# Designing a minibinder for a peptidyl-prolyl isomerase

A tryptophan on a short helix, in a neighborhood of tyrosines and phenylalanines, marks this site on a peptidyl-prolyl cis-trans isomerase from Planctomycetota. Enzymes of this class speed up rotation about the peptide bond preceding proline.

Target sequence: MSRIWWTTCCLTIVCLLVAGCDPPSPQGKLPPNGASKEPPQVTPGPVDPDAPEEYTTTASGLKYRIRRRSEGKKPTVKSIVKVHYRGQLQDGKIFDTTYGKMGQSTQFPVTQVIPGWTEGLQLIGEGGMIELDIPADLGYGSKGAGQLIPPDADLHFLVEILEVTP

Starting binder, 78 residues: QKLRELLSERQRKELEDLLRKHGFSEEEIEEMYRNARERNPLGVWARARNKDGKEAQAFINIKGEAFLIVDGKAYKLQ

Modelled complex:
Amino acid sequence: MSRIWWTTCCLTIVCLLVAGCDPPSPQGKLPPNGASKEPPQVTPGPVDPDAPEEYTTTASGLKYRIRRRSEGKKPTVKSIVKVHYRGQLQDGKIFDTTYGKMGQSTQFPVTQVIPGWTEGLQLIGEGGMIELDIPADLGYGSKGAGQLIPPDADLHFLVEILEVTP
Amino acid sequence: QKLRELLSERQRKELEDLLRKHGFSEEEIEEMYRNARERNPLGVWARARNKDGKEAQAFINIKGEAFLIVDGKAYKLQ
């Protein structure tokens, strides 16, 4: 047992530990030269240098912190938003995302999502990015959702607003 | 097929008629039904893209209400 683990670990460790040997790894910018035929990956945009580290709690119990401010239009309850997002459970497991290979944005009316999103989206404008810590009663409650969100789950989202249609 | 199964016959007709009006082919409409999946924070979600690159998105929210979004407008399906 430990022989098998050790052999696998050695091969893996050697590859990842010398990632700095593979030079030019500015973060997440361009595909390696000639190495991939895949479409570019969709990744989160930049965080403001002065983005707050602490979360703000609203009266509903929603917690948020703004990652990137915007002077663009803020959504209202009548708006349609187009977003990129990543949703995670408390243990870090991603249950849904629009990022990554073949990433595609999602659109919806502001009022047609879980309550924590309806409130949270109205806190930033078009072009902004926000993190939301959503208690279960502002999420999917005791029902959960699909195969991945258990009952009473607190949720963490990173959300980028790409477009606001009033 | 999840979107097709959750919509009534009237809702399916309305969805398809709206998509045709907005320039989607029968094949593109059928692709929307095929790609339906769960999308959090929504519910059941699907999209179509036509030859001109126009995108439409359909979803059924957690209350079971059905919508189509196309050309920046949301249509509640009856």

Every structure here is computed, and every statement about binding is a prediction rather than a measurement.

The binder's loop around Pro41 begins in the pocket formed by that tryptophan, the target's Trp117, and its neighbors Tyr85, Val113, Ile114 and Phe157. The binder's sheet lies along the target's stretch from Gln104 to Gln112. Each design is made from the best one so far, called the baseline, and compared with it. Substitutions always refer to the binder.

## Gly72Tyr

What does an aromatic ring do in place of a loop glycine? It is predicted to be tolerated, with no real gain, so the baseline stands. Gly72 only grazes the target's Ile80 and Thr165, whereas tyrosine rests against Thr165. This contact probably lies too far toward the rim to matter.

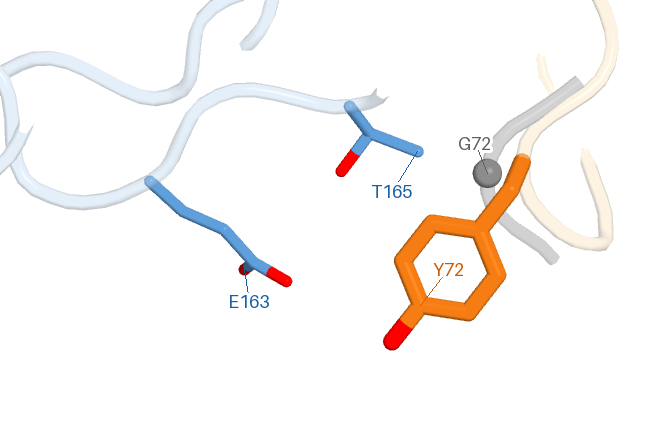
Gly72Tyr near the target's Glu163 and Thr165, with the old side chain in gray, the new one in orange and target residues in blue. Dashes in these pictures mark polar contacts in a single prediction; the text counts only contacts that most of the models share.

## Leu42Arg + Ile69Val

How does the binder fare with a charge in its loop and a shorter side chain on its third strand? It is predicted to bind far worse, and the pair is dropped. In the baseline, Leu42 meets the target's Phe108, and Ile69 covers the target's Ile80, Gln107 and Pro109. The new design cannot be placed reliably. Burying arginine in a nonpolar region is a plausible cause, but valine's shorter reach could also contribute.

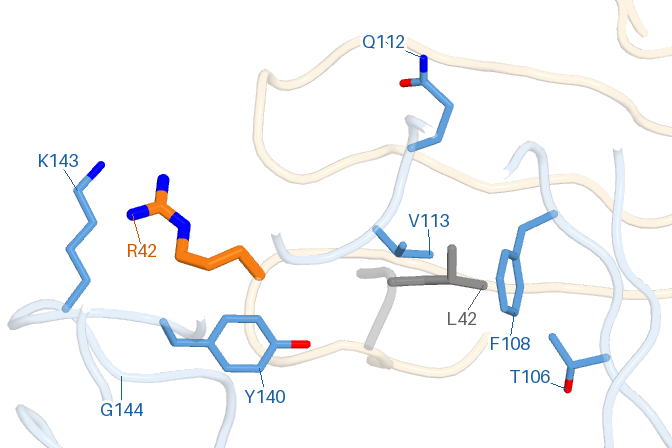
Leu42Arg laid onto the earlier pose, near the target's Thr106, Phe108, Gln112 and Val113.

## Gln57Tyr

Can tyrosine stand in for glutamine on the second strand? The calculation has no clear preference, and glutamine stays. Both lie against the target's Thr106 and Gln107, but tyrosine lacks glutamine's hydrogen bond to the Gln107 backbone. The binder's Trp45 gains a hydrogen bond to Thr106, which may offset the loss.

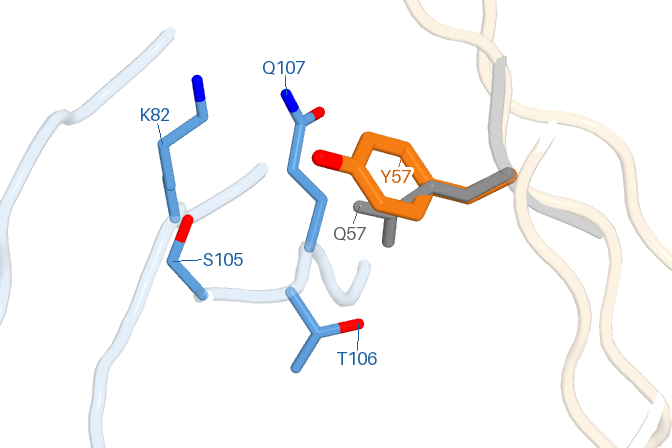
Gln57Tyr, with the old binder laid onto the new pose, beside the target's Lys82, Ser105, Thr106 and Gln107.

## Gln57Arg

What about arginine at the same position? It is strongly disfavored by the calculation and is discarded. Where glutamine sits against the target's Thr106 and Gln107, arginine leaves the complex without a dependable arrangement. Losing the backbone hydrogen bond is unlikely to be the whole reason, since tyrosine loses it too. The positive charge may be the difficulty, perhaps because the target's Lys82 is nearby.

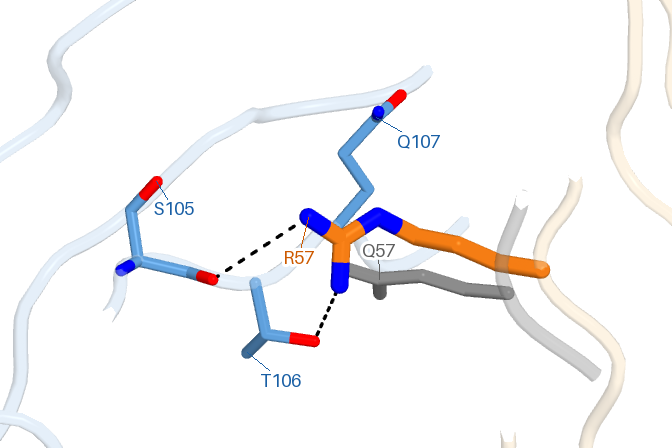
Gln57Arg beside the target's Ser105, Thr106 and Gln107.

## Ile69Phe

How does a larger hydrophobic residue suit the third strand? Phenylalanine is expected to hurt, so isoleucine remains. The ring keeps the contacts with the target's Ile80, Gln107 and Pro109 and adds Phe108, so lost contacts do not explain the result. A rigid ring may fit less comfortably than a compact, branched side chain, which is also well suited to a strand.

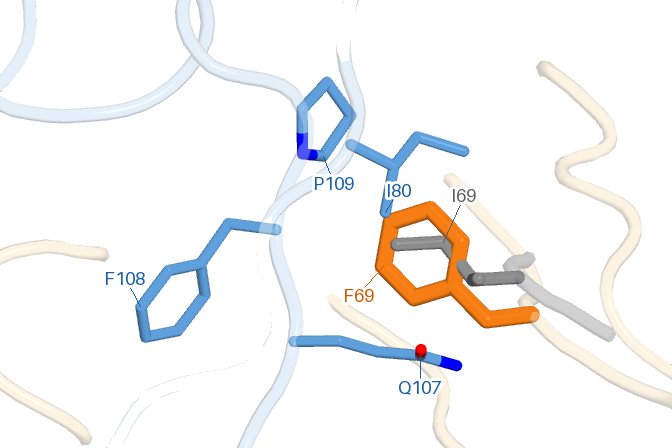
Ile69Phe among the target's Ile80, Gln107, Phe108 and Pro109.

## Ile69Tyr

And if that ring carries a hydroxyl? This design is also a poorer predicted binder than the baseline and is set aside. Tyrosine touches the target's Ile80 and Pro109 but gives up Gln107. Elsewhere, the binder's Arg39 gains the target's Thr106 and Phe108, Leu42 gains Gln112, and Arg47 leaves Gln104. These adjustments suggest that a ring here disturbs how the binder sits.

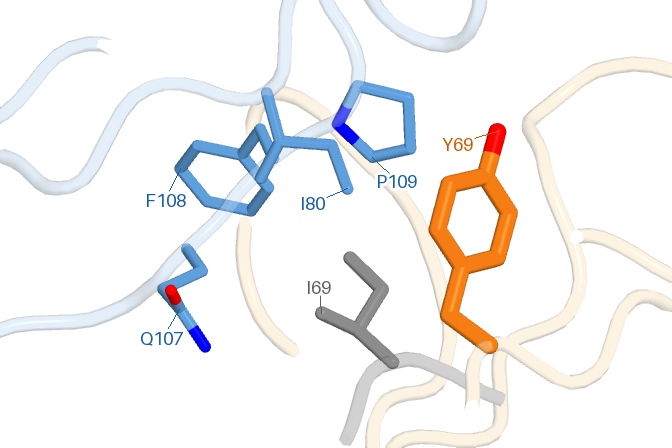
Ile69Tyr with the target's Ile80, Gln107, Phe108 and Pro109.

## Phe59Ala

What follows from removing a ring on the second strand? Predicted binding is essentially unchanged, and the baseline is kept. Phe59 lies against the target's Pro109 and Gln112, while alanine makes no lasting contact. The binder's Phe67 picks up Pro109 and its Leu42 picks up Gln112, so other side chains appear to cover the vacancy.

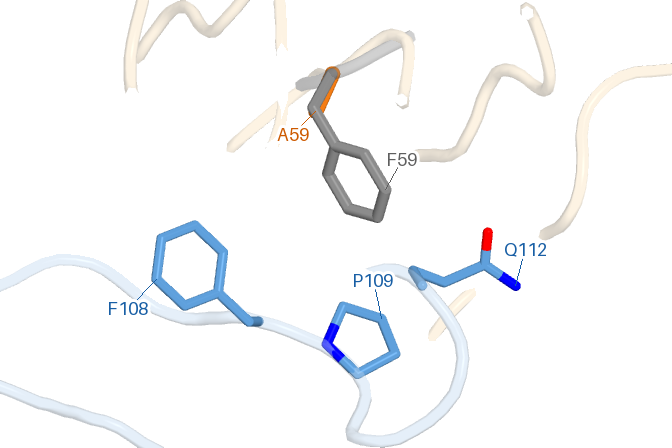
Phe59Ala opposite the target's Phe108, Pro109 and Gln112.

## Leu42Phe

How does the loop respond when its leucine becomes aromatic? The substitution is predicted to be tolerated, without an advantage that would replace the baseline. Leucine touches the target's Phe108, and phenylalanine also reaches Tyr85, Thr106 and Val113. However, the binder's Ile69 loses the target's Pro109. A gain in the loop may be balanced by a looser fit along the sheet.

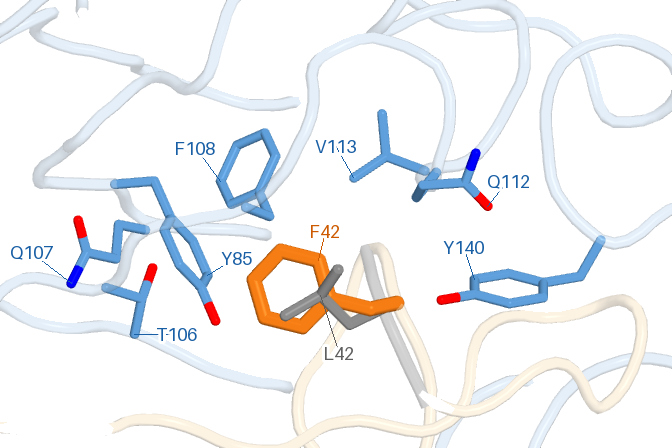
Leu42Phe near the target's Tyr85, Thr106, Phe108 and Val113.

## Asn40Trp + Ile69Tyr

What happens when a loop tryptophan accompanies tyrosine on the third strand? The combination is predicted to be damaging and is not kept. Trp40 preserves asparagine's backbone hydrogen bonds to the target's Tyr85 and Asp96 and its contacts with Phe95 and Ile149. It trades a hydrogen bond to Tyr140 for packing against that ring, and also lies against Asp96 and Ala145. Tyr69 holds only the target's Ile80. Since Ile69Tyr is disfavored alone, it could account for the result, leaving tryptophan's own effect uncertain.

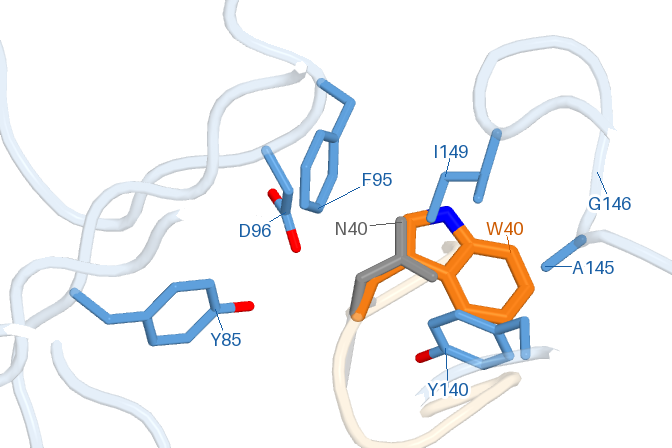
Asn40Trp among the target's Tyr85, Phe95, Asp96, Tyr140, Ala145 and Ile149.

## Arg39Asp + Ile69Arg

What comes of reversing a charge in the loop and adding one to the sheet? The result is a much poorer predicted binder, and neither substitution is retained. Arg39 normally forms a salt bridge with the target's Asp96 and a hydrogen bond to the Thr97 backbone. No trustworthy complex emerges for the new design. Aspartate could repel Asp96, and Arg69 would bring charge to the target's nonpolar Ile80 and Pro109. Either might be responsible.

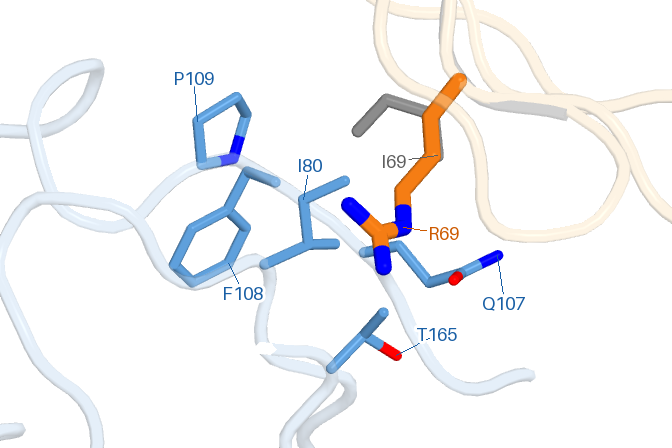
Ile69Arg laid onto the earlier pose, near the target's Ile80, Gln107, Phe108 and Pro109.

## Ala74Arg

Does arginine on the fourth strand make a difference? It is predicted to be neutral, so alanine stays. Both residues merely brush the target's Ile80 and Pro109, with arginine also skimming Lys78. The binder's Leu42 gains the target's Gln112 and Ile62 gains Ile114, while Ile69 loses Gln107. At this edge, the charge can probably remain in water.

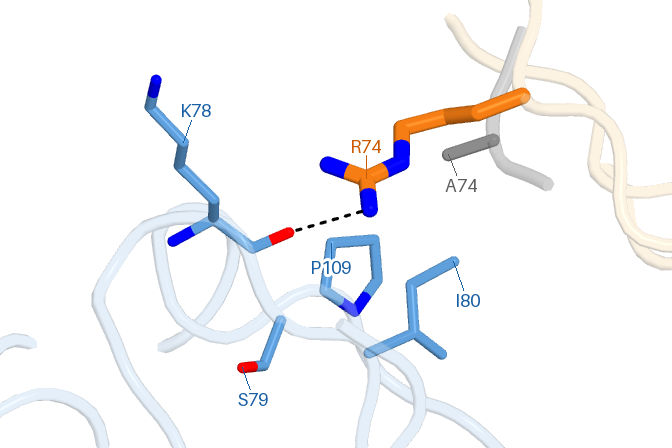
Ala74Arg near the target's Lys78, Ser79, Ile80 and Pro109.

## Pro41Ile

What is the effect of exchanging the loop's proline for isoleucine? The design is predicted to bind about as well, and the baseline holds. Pro41 fills the target's Trp117 pocket, with backbone hydrogen bonds to Ile114 and Tyr140. Isoleucine instead lies against Phe95 and Tyr140, and the binder's Asn40 loses its backbone bond to the target's Tyr85. Proline might seem a natural match for this enzyme, yet the loop apparently has another workable arrangement.

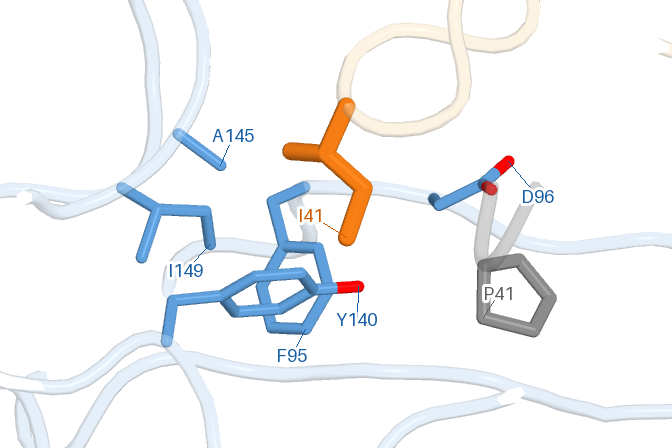
Pro41Ile, with the old binder laid onto the new pose, near the target's Phe95, Asp96, Tyr140 and Ile149.

## Leu42Tyr + Phe59Gln

How do two more polar side chains perform together? They are expected to hurt severely, and both are dropped. The original residues cover the target's Phe108, Pro109 and Gln112, but the new design has no credible placement. Phenylalanine at 42 and alanine at 59 are each tolerated, so the trouble may come from burying polar groups or from changing both positions at once. Neither substitution can be singled out.

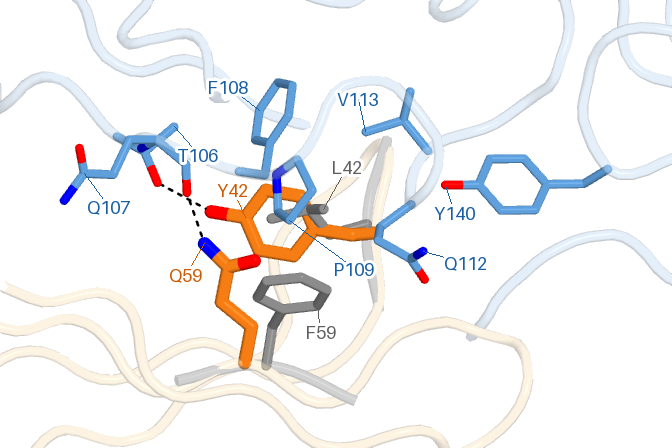
Leu42Tyr + Phe59Gln near the target's Phe108, Pro109, Gln112 and Val113.

## Arg47Phe

What does phenylalanine do in place of arginine on the first strand? It is predicted to be advantageous, and this design becomes the baseline. Both side chains lie against the target's Gln104, which the binder's Trp45 now touches too. Arginine has no salt bridge with the target to lose here, and a flat, uncharged ring may give the glutamine a steadier surface.

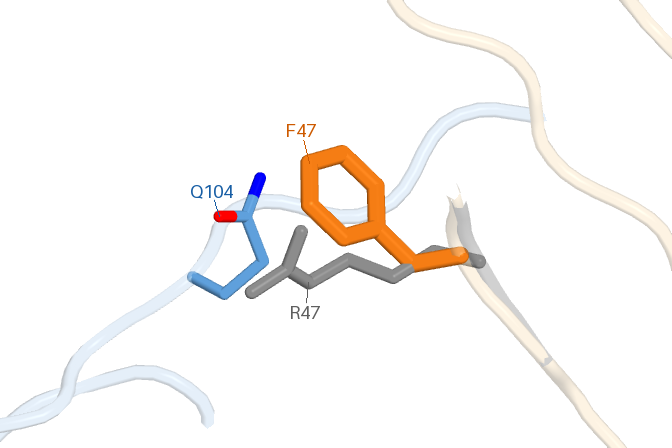
Arg47Phe beside the target's Gln104.

## Arg39Asn + Pro41Ala

With Phe47 in place, how do two smaller loop residues fare? The pair is favored by the calculation and joins the baseline. The binder shifts on the target. Asn39 gives up arginine's bonds to the target's Asp96 and Thr97 and only grazes Phe95. Ala41 sits outside proline's pocket, against Phe95, with backbone hydrogen bonds to Asp96 and Tyr140. The binder's Asn40 loses its hold on Tyr85, Phe95 and Asp96.

The binder's Leu42 now enters the pocket, meeting the target's Tyr85, Ile114 and Trp117. Leucine may suit this hydrophobic hollow better than proline, though neither substitution can take the credit alone.

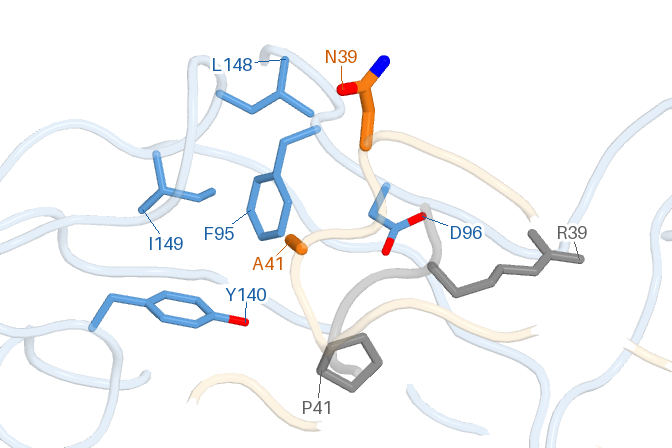
Arg39Asn + Pro41Ala, with the old binder laid onto the new pose, near the target's Phe95, Asp96, Tyr140, Leu148 and Ile149.

## Ala58Val

What does a branched side chain do at this second-strand position? The design is predicted to bind better, and valine is carried forward. Neither alanine nor valine makes sustained contact with the target, but the binder shifts again. Its Arg37 forms a salt bridge with the target's Asp96, Asn39 reaches Leu148, and Val44 replaces Trp45 against Thr106. Ala41 loses its backbone bond to Asp96, and Leu42 loses Ile114. The effect appears indirect: valine favors strands and may firm up the sheet, although the contacts do not establish this.

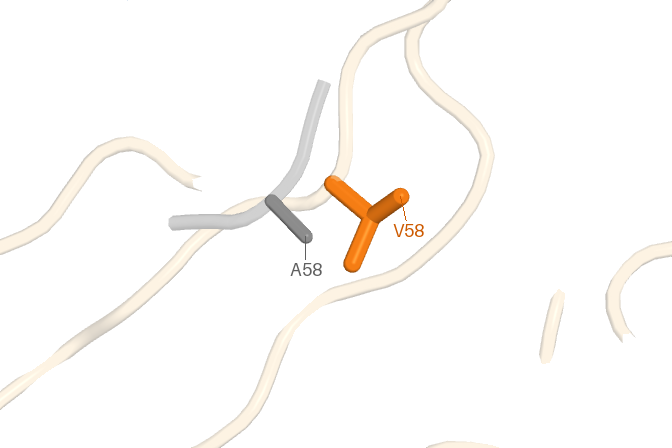
Ala58Val, with no target residue close enough to be drawn.

## Arg39Asn + Pro41Ala + Arg47Phe + Ala58Val

The best design overall carries these four substitutions. It is a far better predicted binder than the start, and its interface is modelled with confidence.

Final sequence: QKLRELLSERQRKELEDLLRKHGFSEEEIEEMYRNARENNALGVWAFARNKDGKEAQVFINIKGEAFLIVDGKAYKLQ

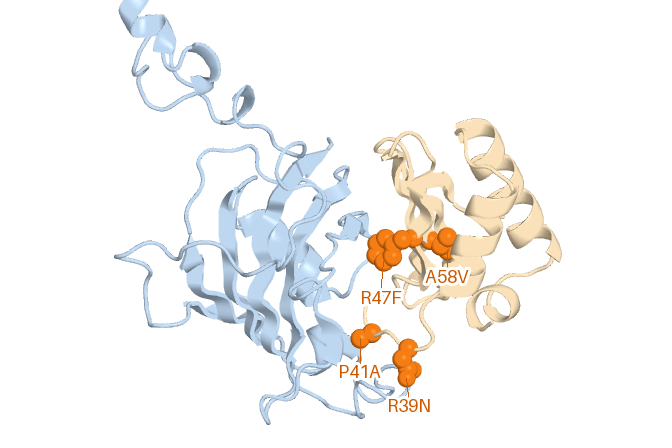
The whole final complex, with the target in pale blue, the binder in pale orange and side chains that differ from the start as orange spheres.

## What this target wants from a binder

The predictions favor a hydrophobic side chain in the target's aromatic pocket. The binder's Leu42 supplies it, touching Tyr85, Phe108, Trp117 and Phe157. Next to it, the small Ala41 meets the target's Phe95 and Ile149 and bonds through its backbone to Tyr140, which the binder's Ile62 also touches. Arg37 provides a positive partner for the target's Asp96.

Along the sheet, the calculations favor an aromatic ring at 47 against the target's Gln104, a neutral residue at 57 beside Thr106 and Gln107, and a compact isoleucine at 69 over Gln107 and Pro109. Valine is preferred to alanine at 58, apparently as support. The binder's Phe59, Asn61 and Phe67 surround the target's Gln112, although the ring at 59 is dispensable in the starting design.

The predictions argue against arginine at 57 and aromatic rings at 69, and show no benefit from the larger residues tried at 72 and 74. With less certainty, because those substitutions come only in pairs, they also discourage an acid at 39 and charged or polar side chains at 42, 59 and 69.